# Mutating a minibinder against ribosomal protein bS20

The target was bS20, a protein of the small ribosomal subunit, from a candidate-phylum bacterium.

Target sequence: MPIKDAGKKDVRQNERRQVRNLRKKRELHDLIQDFDNAIKDEKFAEAEQMLPTIQKKLDKASNSFLKRGRAQRKVSRLNKRLNTAKASA

Starting minibinder, 89 residues: PSEEERIEIIMEKVYKLVELLDKNSDELVEKFKEPKAKVIALVALQRILDIIGDKGEMLEDIPEYKEKYKKHDEPIRKLERLIERIASN

A model of the two together, with the target as the first chain:
Amino acid sequence: MPIKDAGKKDVRQNERRQVRNLRKKRELHDLIQDFDNAIKDEKFAEAEQMLPTIQKKLDKASNSFLKRGRAQRKVSRLNKRLNTAKASA
Amino acid sequence: PSEEERIEIIMEKVYKLVELLDKNSDELVEKFKEPKAKVIALVALQRILDIIGDKGEMLEDIPEYKEKYKKHDEPIRKLERLIERIASN
């Protein structure tokens, strides 16, 4: 009797994981956009304060749907983007 | 079209944009001398670099596309050189 439900549970858990990953990708995209907007407004202290949160989310993403090397390069590029903008302002 | 095919279409458009930026790099360096304009340009160029890195890596994991997208290193180098020229302007 419950045997017919085992496959449905696996499919639902996979679908929930996909939704969580999509939500996390959207969250990360929005944070990086906020970071870039802060830089464009020359609010460099605010942008710098966002980096630890963005790094933590990139590190968590590297455990699920993002390769670790890609996450590390993205953090490196964000730091360089801030430092370059500070020097150019 | 599949997700991979959509990414390929994006990458082709981005590569054409990078070629245009590279061909006009002297004009862009001259145009973006003012500090506020520099910061805006640098953020925009870095976002293009993010697209190439993020989307290119997704295709490198797929055997059908792996060899085709090893070529993304050159567009990255062209953008990095332009970014350095504008930042040091």

The site spanned two helical stretches of the target, one around Asp36 to Lys40 and a lysine- and arginine-rich one from Arg70 to Ser88, plus nearby loop residues. The binder faced it mainly with its second helix. All structures and binding outcomes here were computed, and nothing was measured.

## Step 1: aspartate 50 to glutamate

With aspartate 50 changed to glutamate, the binder's predicted hold loosened. Asp50, on the second helix, had formed salt bridges with target Arg77 and Arg81, and the variant had no reliable pose. The charge was unchanged, so the extra length may have misplaced the carboxylate. The starting design stayed the running best.

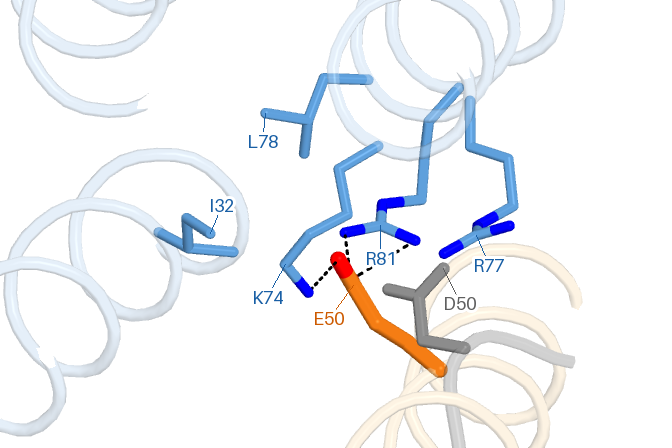
Aspartate 50 to glutamate near target Lys74, Arg77 and Arg81, with the old side chain gray, the new one orange and target residues blue. Each close-up shows one of several predicted models, with close polar atoms joined by dashes; some don't hold up in repeat predictions, and the text doesn't count them.

## Step 2: glutamine 46 to methionine

Glutamine 46 to methionine was flagged as a possible affinity gain. Gln46, also on the second helix, had rested against target Arg81. Met46 lay against Lys80, Arg81 and Thr84, with a backbone hydrogen bond to Arg81. A flexible, nonpolar side chain probably suited the hydrocarbon stems of these residues.

Elsewhere, binder Asp50 gained a salt bridge to target Lys74, binder Met58 reached Arg70, and binder Asp54 lost its bridge to Arg77. This became the running best.

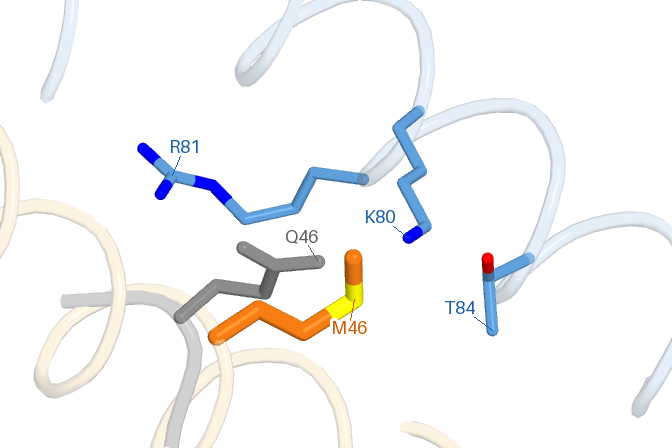
Glutamine 46 to methionine beside target Lys80, Arg81 and Thr84.

## Step 3: alanine 87 to threonine

For predicted binding, alanine 87 to threonine was harmful. Ala87, on the fourth helix, had only grazed target Thr84 and Ser88, whereas Thr87 pressed against Thr84. Binder Asp61 gained a salt bridge to target Arg70, while Met58 lost contact with it. The branched side chain may have nudged the binder out of position, and it was dropped.

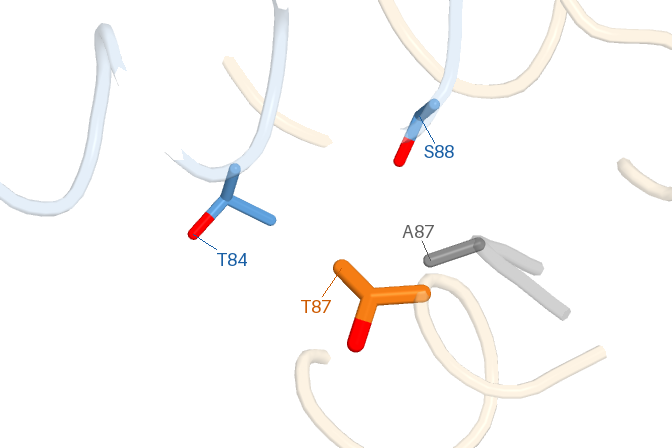
Alanine 87 to threonine beside target Thr84 and Ser88.

## Step 4: valine 39 to lysine, aspartate 50 to isoleucine, alanine 87 to lysine

With lysines at 39 and 87 and isoleucine at 50, the modelled hold loosened sharply, leaving no dependable pose. Binder Val39 had sat against target Ile39 and Ala89, Asp50 had paired with Lys74, Arg77 and Arg81, and Ala87 had been peripheral. Losing an acid and adding two bases probably suited this positive surface poorly, though no single mutation could be blamed. All were discarded.

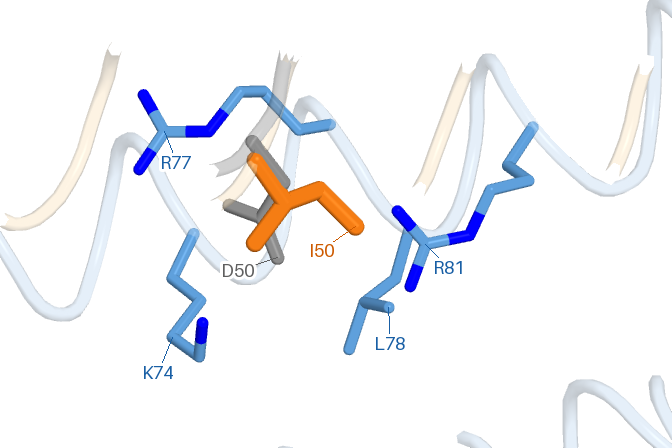
Aspartate 50 to isoleucine, overlaid on the earlier pose, near target Lys74, Arg77 and Arg81.

## Step 5: isoleucine 40 to valine

Isoleucine 40 to valine came up as likely neutral for predicted affinity. Both side chains lay against target Lys40 from the second helix, so isoleucine's extra carbon apparently added little. The running best kept Ile40.

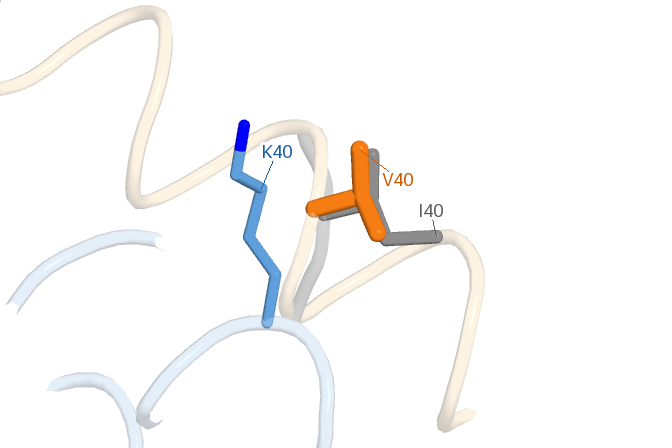
Binder isoleucine 40 to valine beside target Lys40.

## Step 6: arginine 47 to alanine

Arginine 47 to alanine was very harmful to predicted binding. From the second helix, Arg47 had hydrogen-bonded to target Gln33 and lain against Asp36, forming a salt bridge. The variant could not be placed with confidence and was rejected. A methyl group presumably left Asp36 without a polar partner.

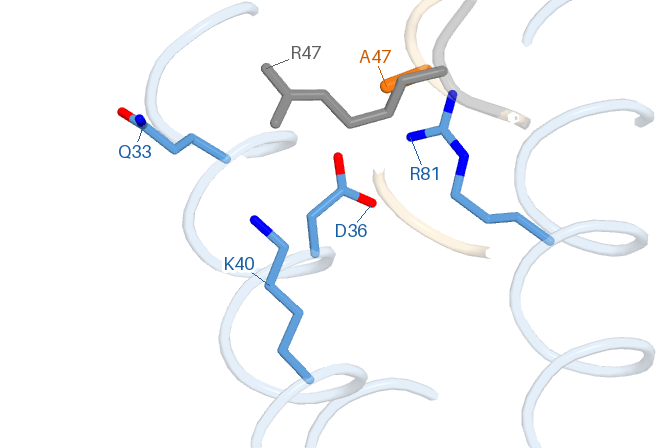
Arginine 47 to alanine near target Gln33, Asp36 and Lys40.

## Step 7: alanine 87 to serine

With alanine 87 changed to serine, the predicted hold stayed about the same. Like alanine, serine only brushed target Thr84 and Ser88. Set beside threonine, this suggested that small size mattered more here than polarity. Ala87 was retained.

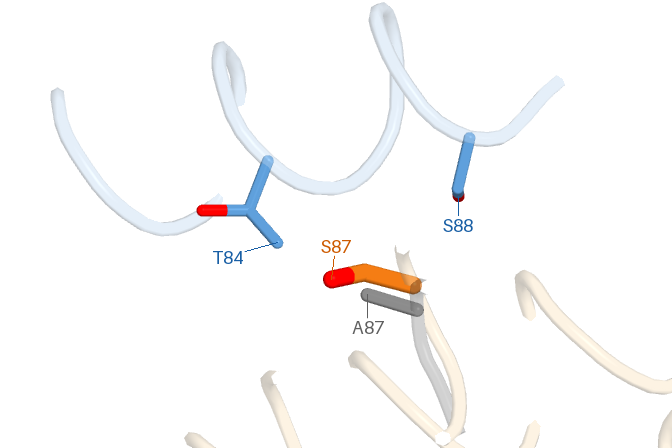
Alanine 87 to serine beside target Thr84 and Ser88.

## Step 8: methionine 46 to arginine

Methionine 46 to arginine was flagged as a possible large affinity loss. Met46 had fitted against target Lys80, Arg81 and Thr84, and no trustworthy pose remained. Arginine probably brought repulsion from the two basic neighbours, which neither glutamine nor methionine would. Met46 stayed.

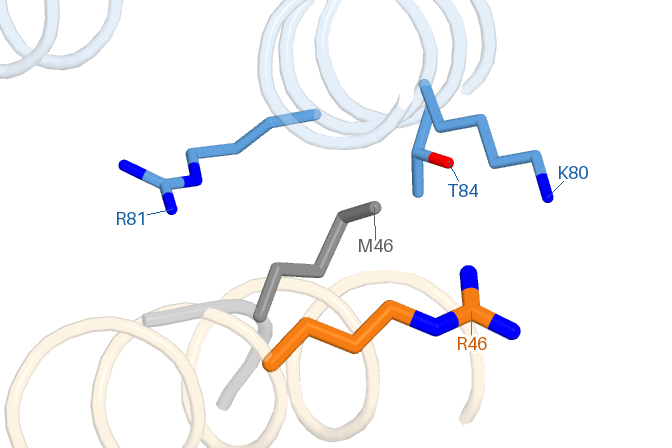
Methionine 46 to arginine beside target Lys80, Arg81 and Thr84.

## Step 9: leucine 42 to methionine, aspartate 50 to asparagine, glutamate 80 to leucine

Together, methionine at 42, asparagine at 50 and leucine at 80 badly harmed predicted binding and left the pose uncertain. Binder Leu42 had only skimmed target Thr84 and Ser88, and binder Glu80 had no stable contact. Asparagine kept Asp50's shape but not the charge that paired with target Lys74, Arg77 and Arg81, making it the likeliest, though unproven, cause. The set was dropped.

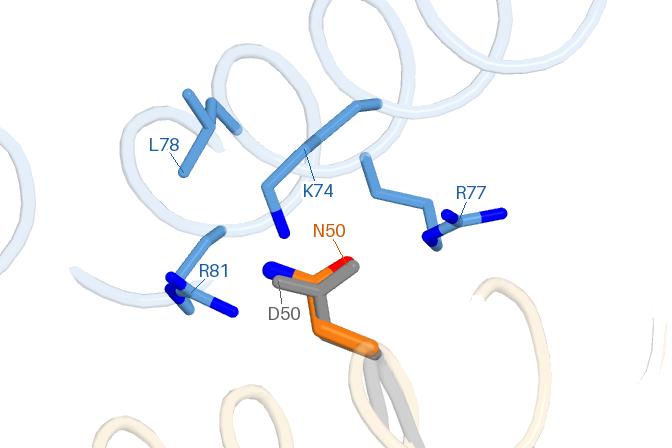
Aspartate 50 to asparagine, overlaid on the earlier pose, near target Lys74, Arg77 and Arg81.

## Step 10: lysine 36 to histidine, arginine 47 to glutamine, glutamate 57 to alanine

With histidine at 36, glutamine at 47 and alanine at 57, the computed hold weakened greatly, and no convincing pose emerged. Binder Lys36 had been marginal, near target Lys40 and Glu42. Arg47 had formed a salt bridge with target Asp36, and Glu57 had done so with Arg73 and Arg77. The variant removed charge pairs in two regions, so their effects could not be separated. It was not kept.

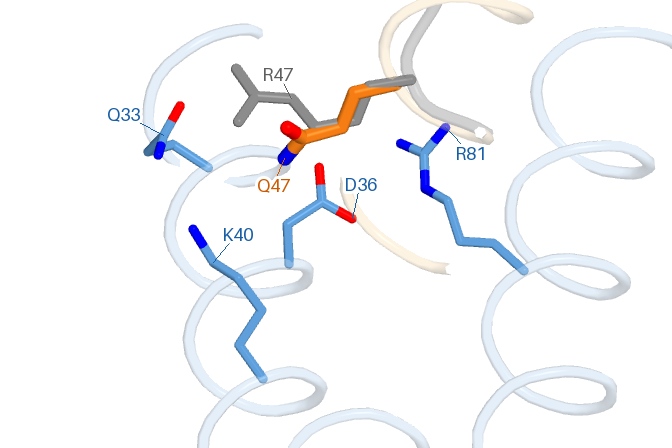
Arginine 47 to glutamine, overlaid on the earlier pose, near target Gln33 and Asp36.

## Step 11: valine 39 to isoleucine

Valine 39 to isoleucine registered as a possible affinity gain. Binder Ile39 kept valine's contacts with target Ile39 and Ala89 and also reached Glu42. One more carbon probably filled this largely nonpolar patch better. This became the running best, carrying Met46 along.

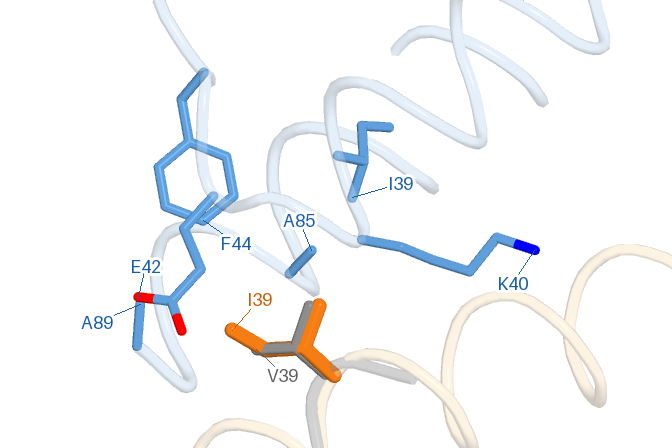
Binder valine 39 to isoleucine among target Ile39, Glu42, Phe44 and Ala89.

## Step 12: lysine 38 to glycine

For modelled binding, lysine 38 to glycine was very damaging. Lys38 had lain against target Ser88, and the variant had no reliable pose. Glycine removed that contact and may also have destabilized the second helix. Lys38 stayed.

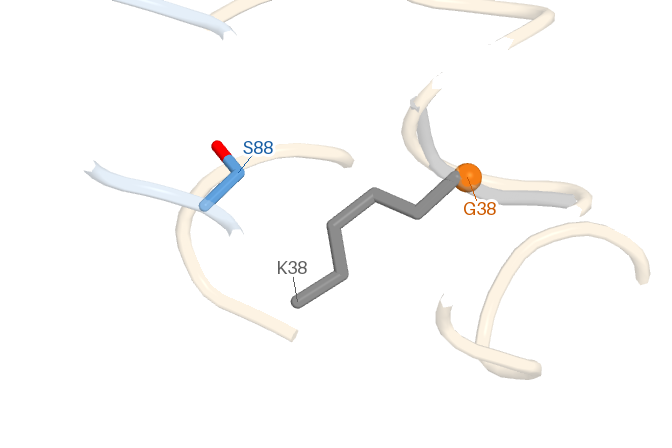
Lysine 38 to glycine, overlaid on the earlier pose, beside target Ser88.

## Step 13: isoleucine 39 to arginine, isoleucine 40 to lysine, methionine 58 to isoleucine

Given arginine at 39, lysine at 40 and isoleucine at 58, the predicted hold loosened drastically, with no credible pose. Binder Ile39 had touched target Ile39, Glu42 and Ala89, while binder Ile40 had touched Lys40 and Met58 had touched Arg70. Placing charges on a nonpolar patch and beside a lysine was plausibly costly, though neither was tested alone. The running best was unchanged.

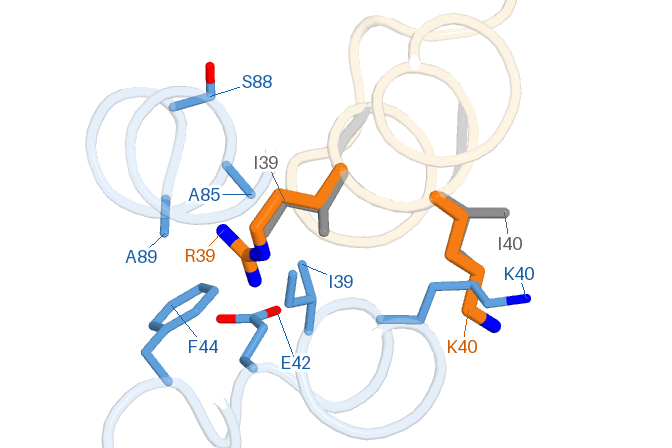
Binder isoleucine 39 to arginine and isoleucine 40 to lysine, overlaid on the earlier pose, near target Ile39, Lys40 and Ala89.

## Step 14: lysine 38 to tyrosine

Lysine 38 to tyrosine was marked as a possible major affinity loss. Lysine's contact with target Ser88 gave way to an unresolved pose, and the mutation was rejected. Since a large ring fared as poorly as glycine, simply occupying the space seemed insufficient.

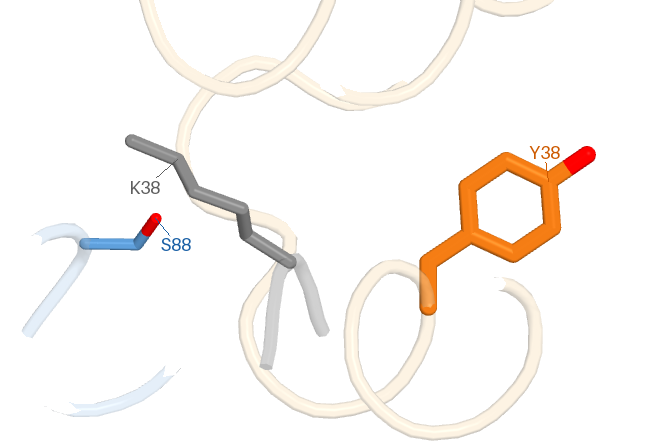
Lysine 38 to tyrosine, overlaid on the earlier pose, beside target Ser88.

## Step 15: lysine 38 to asparagine

Lysine 38 to asparagine was also very harmful to predicted binding. Asn38 hydrogen-bonded to target Ser88, where lysine had lain against it. Binder Lys36 gained a hydrogen bond to the target's Lys40 backbone and a salt bridge to Asp41, while Met58 lost Arg70. These contacts did not explain so large a drop. Lysine's charge or helix preference, which none of the replacements matched, may have mattered, and it was retained.

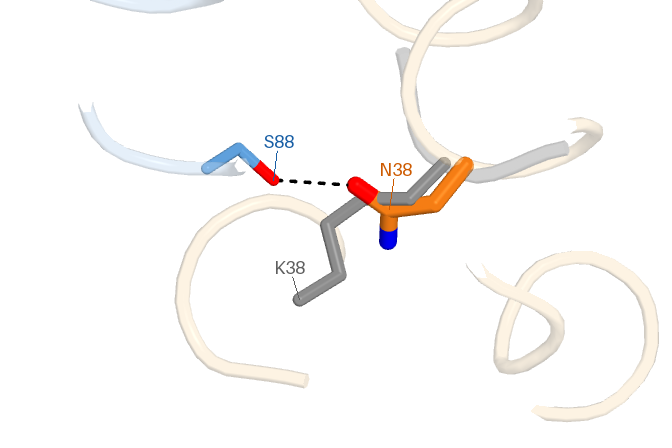
Lysine 38 to asparagine beside target Ser88.

## Step 16: methionine 11 to leucine

With methionine 11 changed to leucine, the modelled hold was essentially unchanged. Neither residue made lasting target contact from the first helix, which probably explained the tolerance. Met11 stayed.

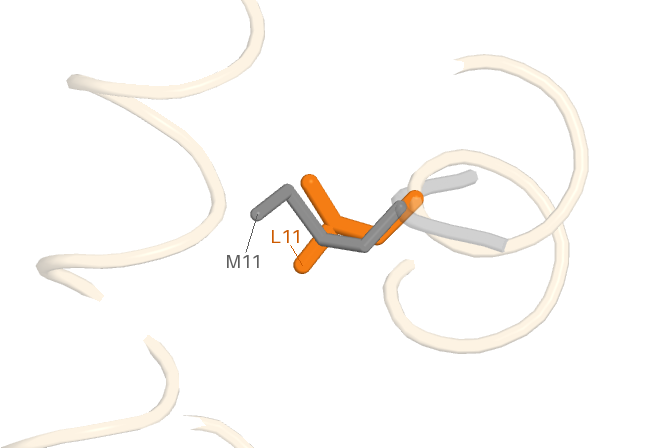
Methionine 11 to leucine, with no target residue close enough to draw.

## Step 17: aspartate 54 to arginine

Aspartate 54 to arginine was flagged as a possible steep affinity loss. Asp54, on the second helix, had formed salt bridges with target Lys74 and Arg77. Reversing its charge likely turned attraction into repulsion. The variant had no dependable pose and was discarded.

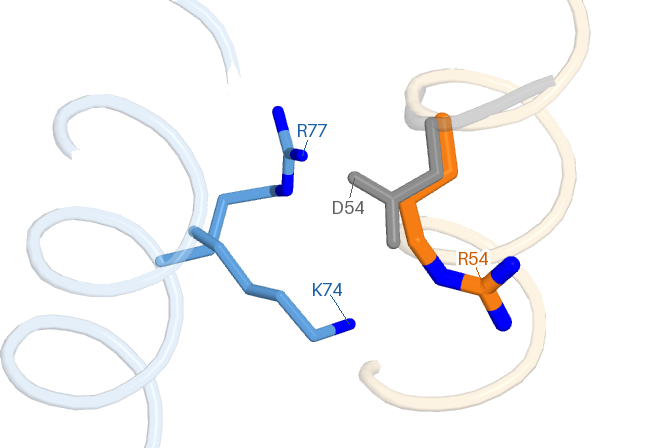
Aspartate 54 to arginine, overlaid on the earlier pose, near target Lys74 and Arg77.

## Step 18: isoleucine 39 to tyrosine, arginine 47 to lysine, glutamate 57 to glutamine

In combination, tyrosine at 39, lysine at 47 and glutamine at 57 severely harmed predicted binding, leaving the binder's placement unclear. Tyrosine may have crowded the patch at target Ile39 and Ala89, and glutamine lacked the charge with which Glu57 had paired with Arg73 and Arg77. Lysine kept the charge Arg47 had offered target Asp36. The causes could not be separated, and none was carried forward.

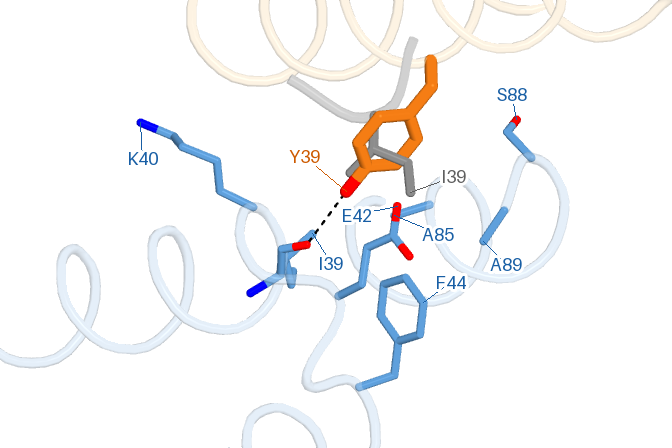
Binder isoleucine 39 to tyrosine among target Ile39, Glu42, Phe44 and Ala89.

## Step 19: arginine 47 to glutamine, glycine 53 to alanine, isoleucine 76 to valine

With glutamine at 47, alanine at 53 and valine at 76, the predicted hold tightened. Arg47 had formed a salt bridge with target Asp36 but sat close to the like-charged Lys40. Gln47 stayed against Asp36 and hydrogen-bonded to it without that charge conflict. Ala53 rested on target Arg77, which glycine had hardly reached, and may have steadied the second helix. Position 76 had no stable contact either way, and binder Met58 lost its contact with Arg70.

All were kept, and none could be credited alone. Gln47's presence here suggested that step 10's loss had owed more to its companion mutations.

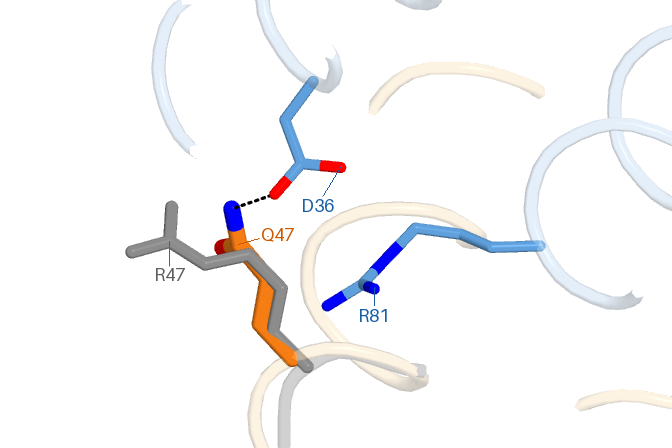
Arginine 47 to glutamine near target Asp36 and Arg81.

## The overall best design

The design from step 19 carried Ile39, Met46, Gln47, Ala53 and Val76. It was predicted to bind far better than the start, with a confidently modelled interface.

Final sequence: PSEEERIEIIMEKVYKLVELLDKNSDELVEKFKEPKAKIIALVALMQILDIIADKGEMLEDIPEYKEKYKKHDEPVRKLERLIERIASN

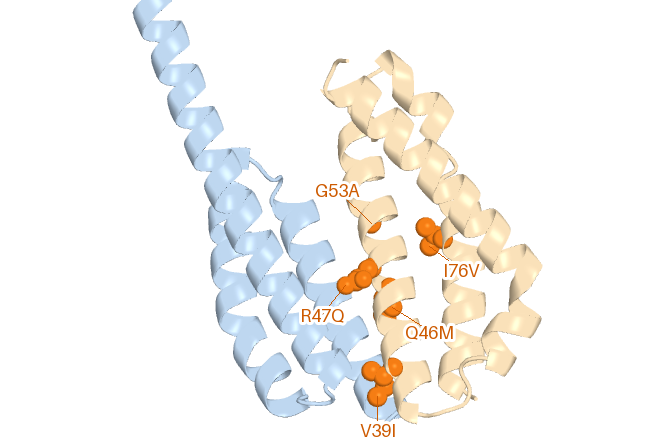
The final complex, with the target pale blue, the binder pale orange and side chains that differ from the start as orange spheres.

## What this target wants from a binder

The predictions favored a helix presenting acids to the target's basic stretch. Binder Asp50 paired with target Lys74, Arg77 and Arg81, Asp54 with Lys74 and Arg77, and Glu57 with Arg73 and Arg77, while Asp61, in the following loop, reached Lys67 and Arg70. At 50, even glutamate was a poorer substitute.

They also favored nonpolar side chains on the binder: methionine at 46 against target Lys80, Arg81 and Thr84, and isoleucine at 39 against target Ile39 and Ala89. Val43 lay against target Asp36, Ile39 and Lys40, and isoleucine or valine served at 40. Position 47 appeared to need a polar partner for target Asp36, with glutamine there and alanine at 53 supported only as part of a combination. Lysine was preferred at 38, and a small residue at 87.

The predictions argued against positive charge at 46 or 54, alanine at 47, threonine at 87, and glycine, tyrosine or asparagine at 38. Neutralizing 50 or 57, or putting a charged or aromatic residue at 39, also looked unfavorable, though only alongside other mutations.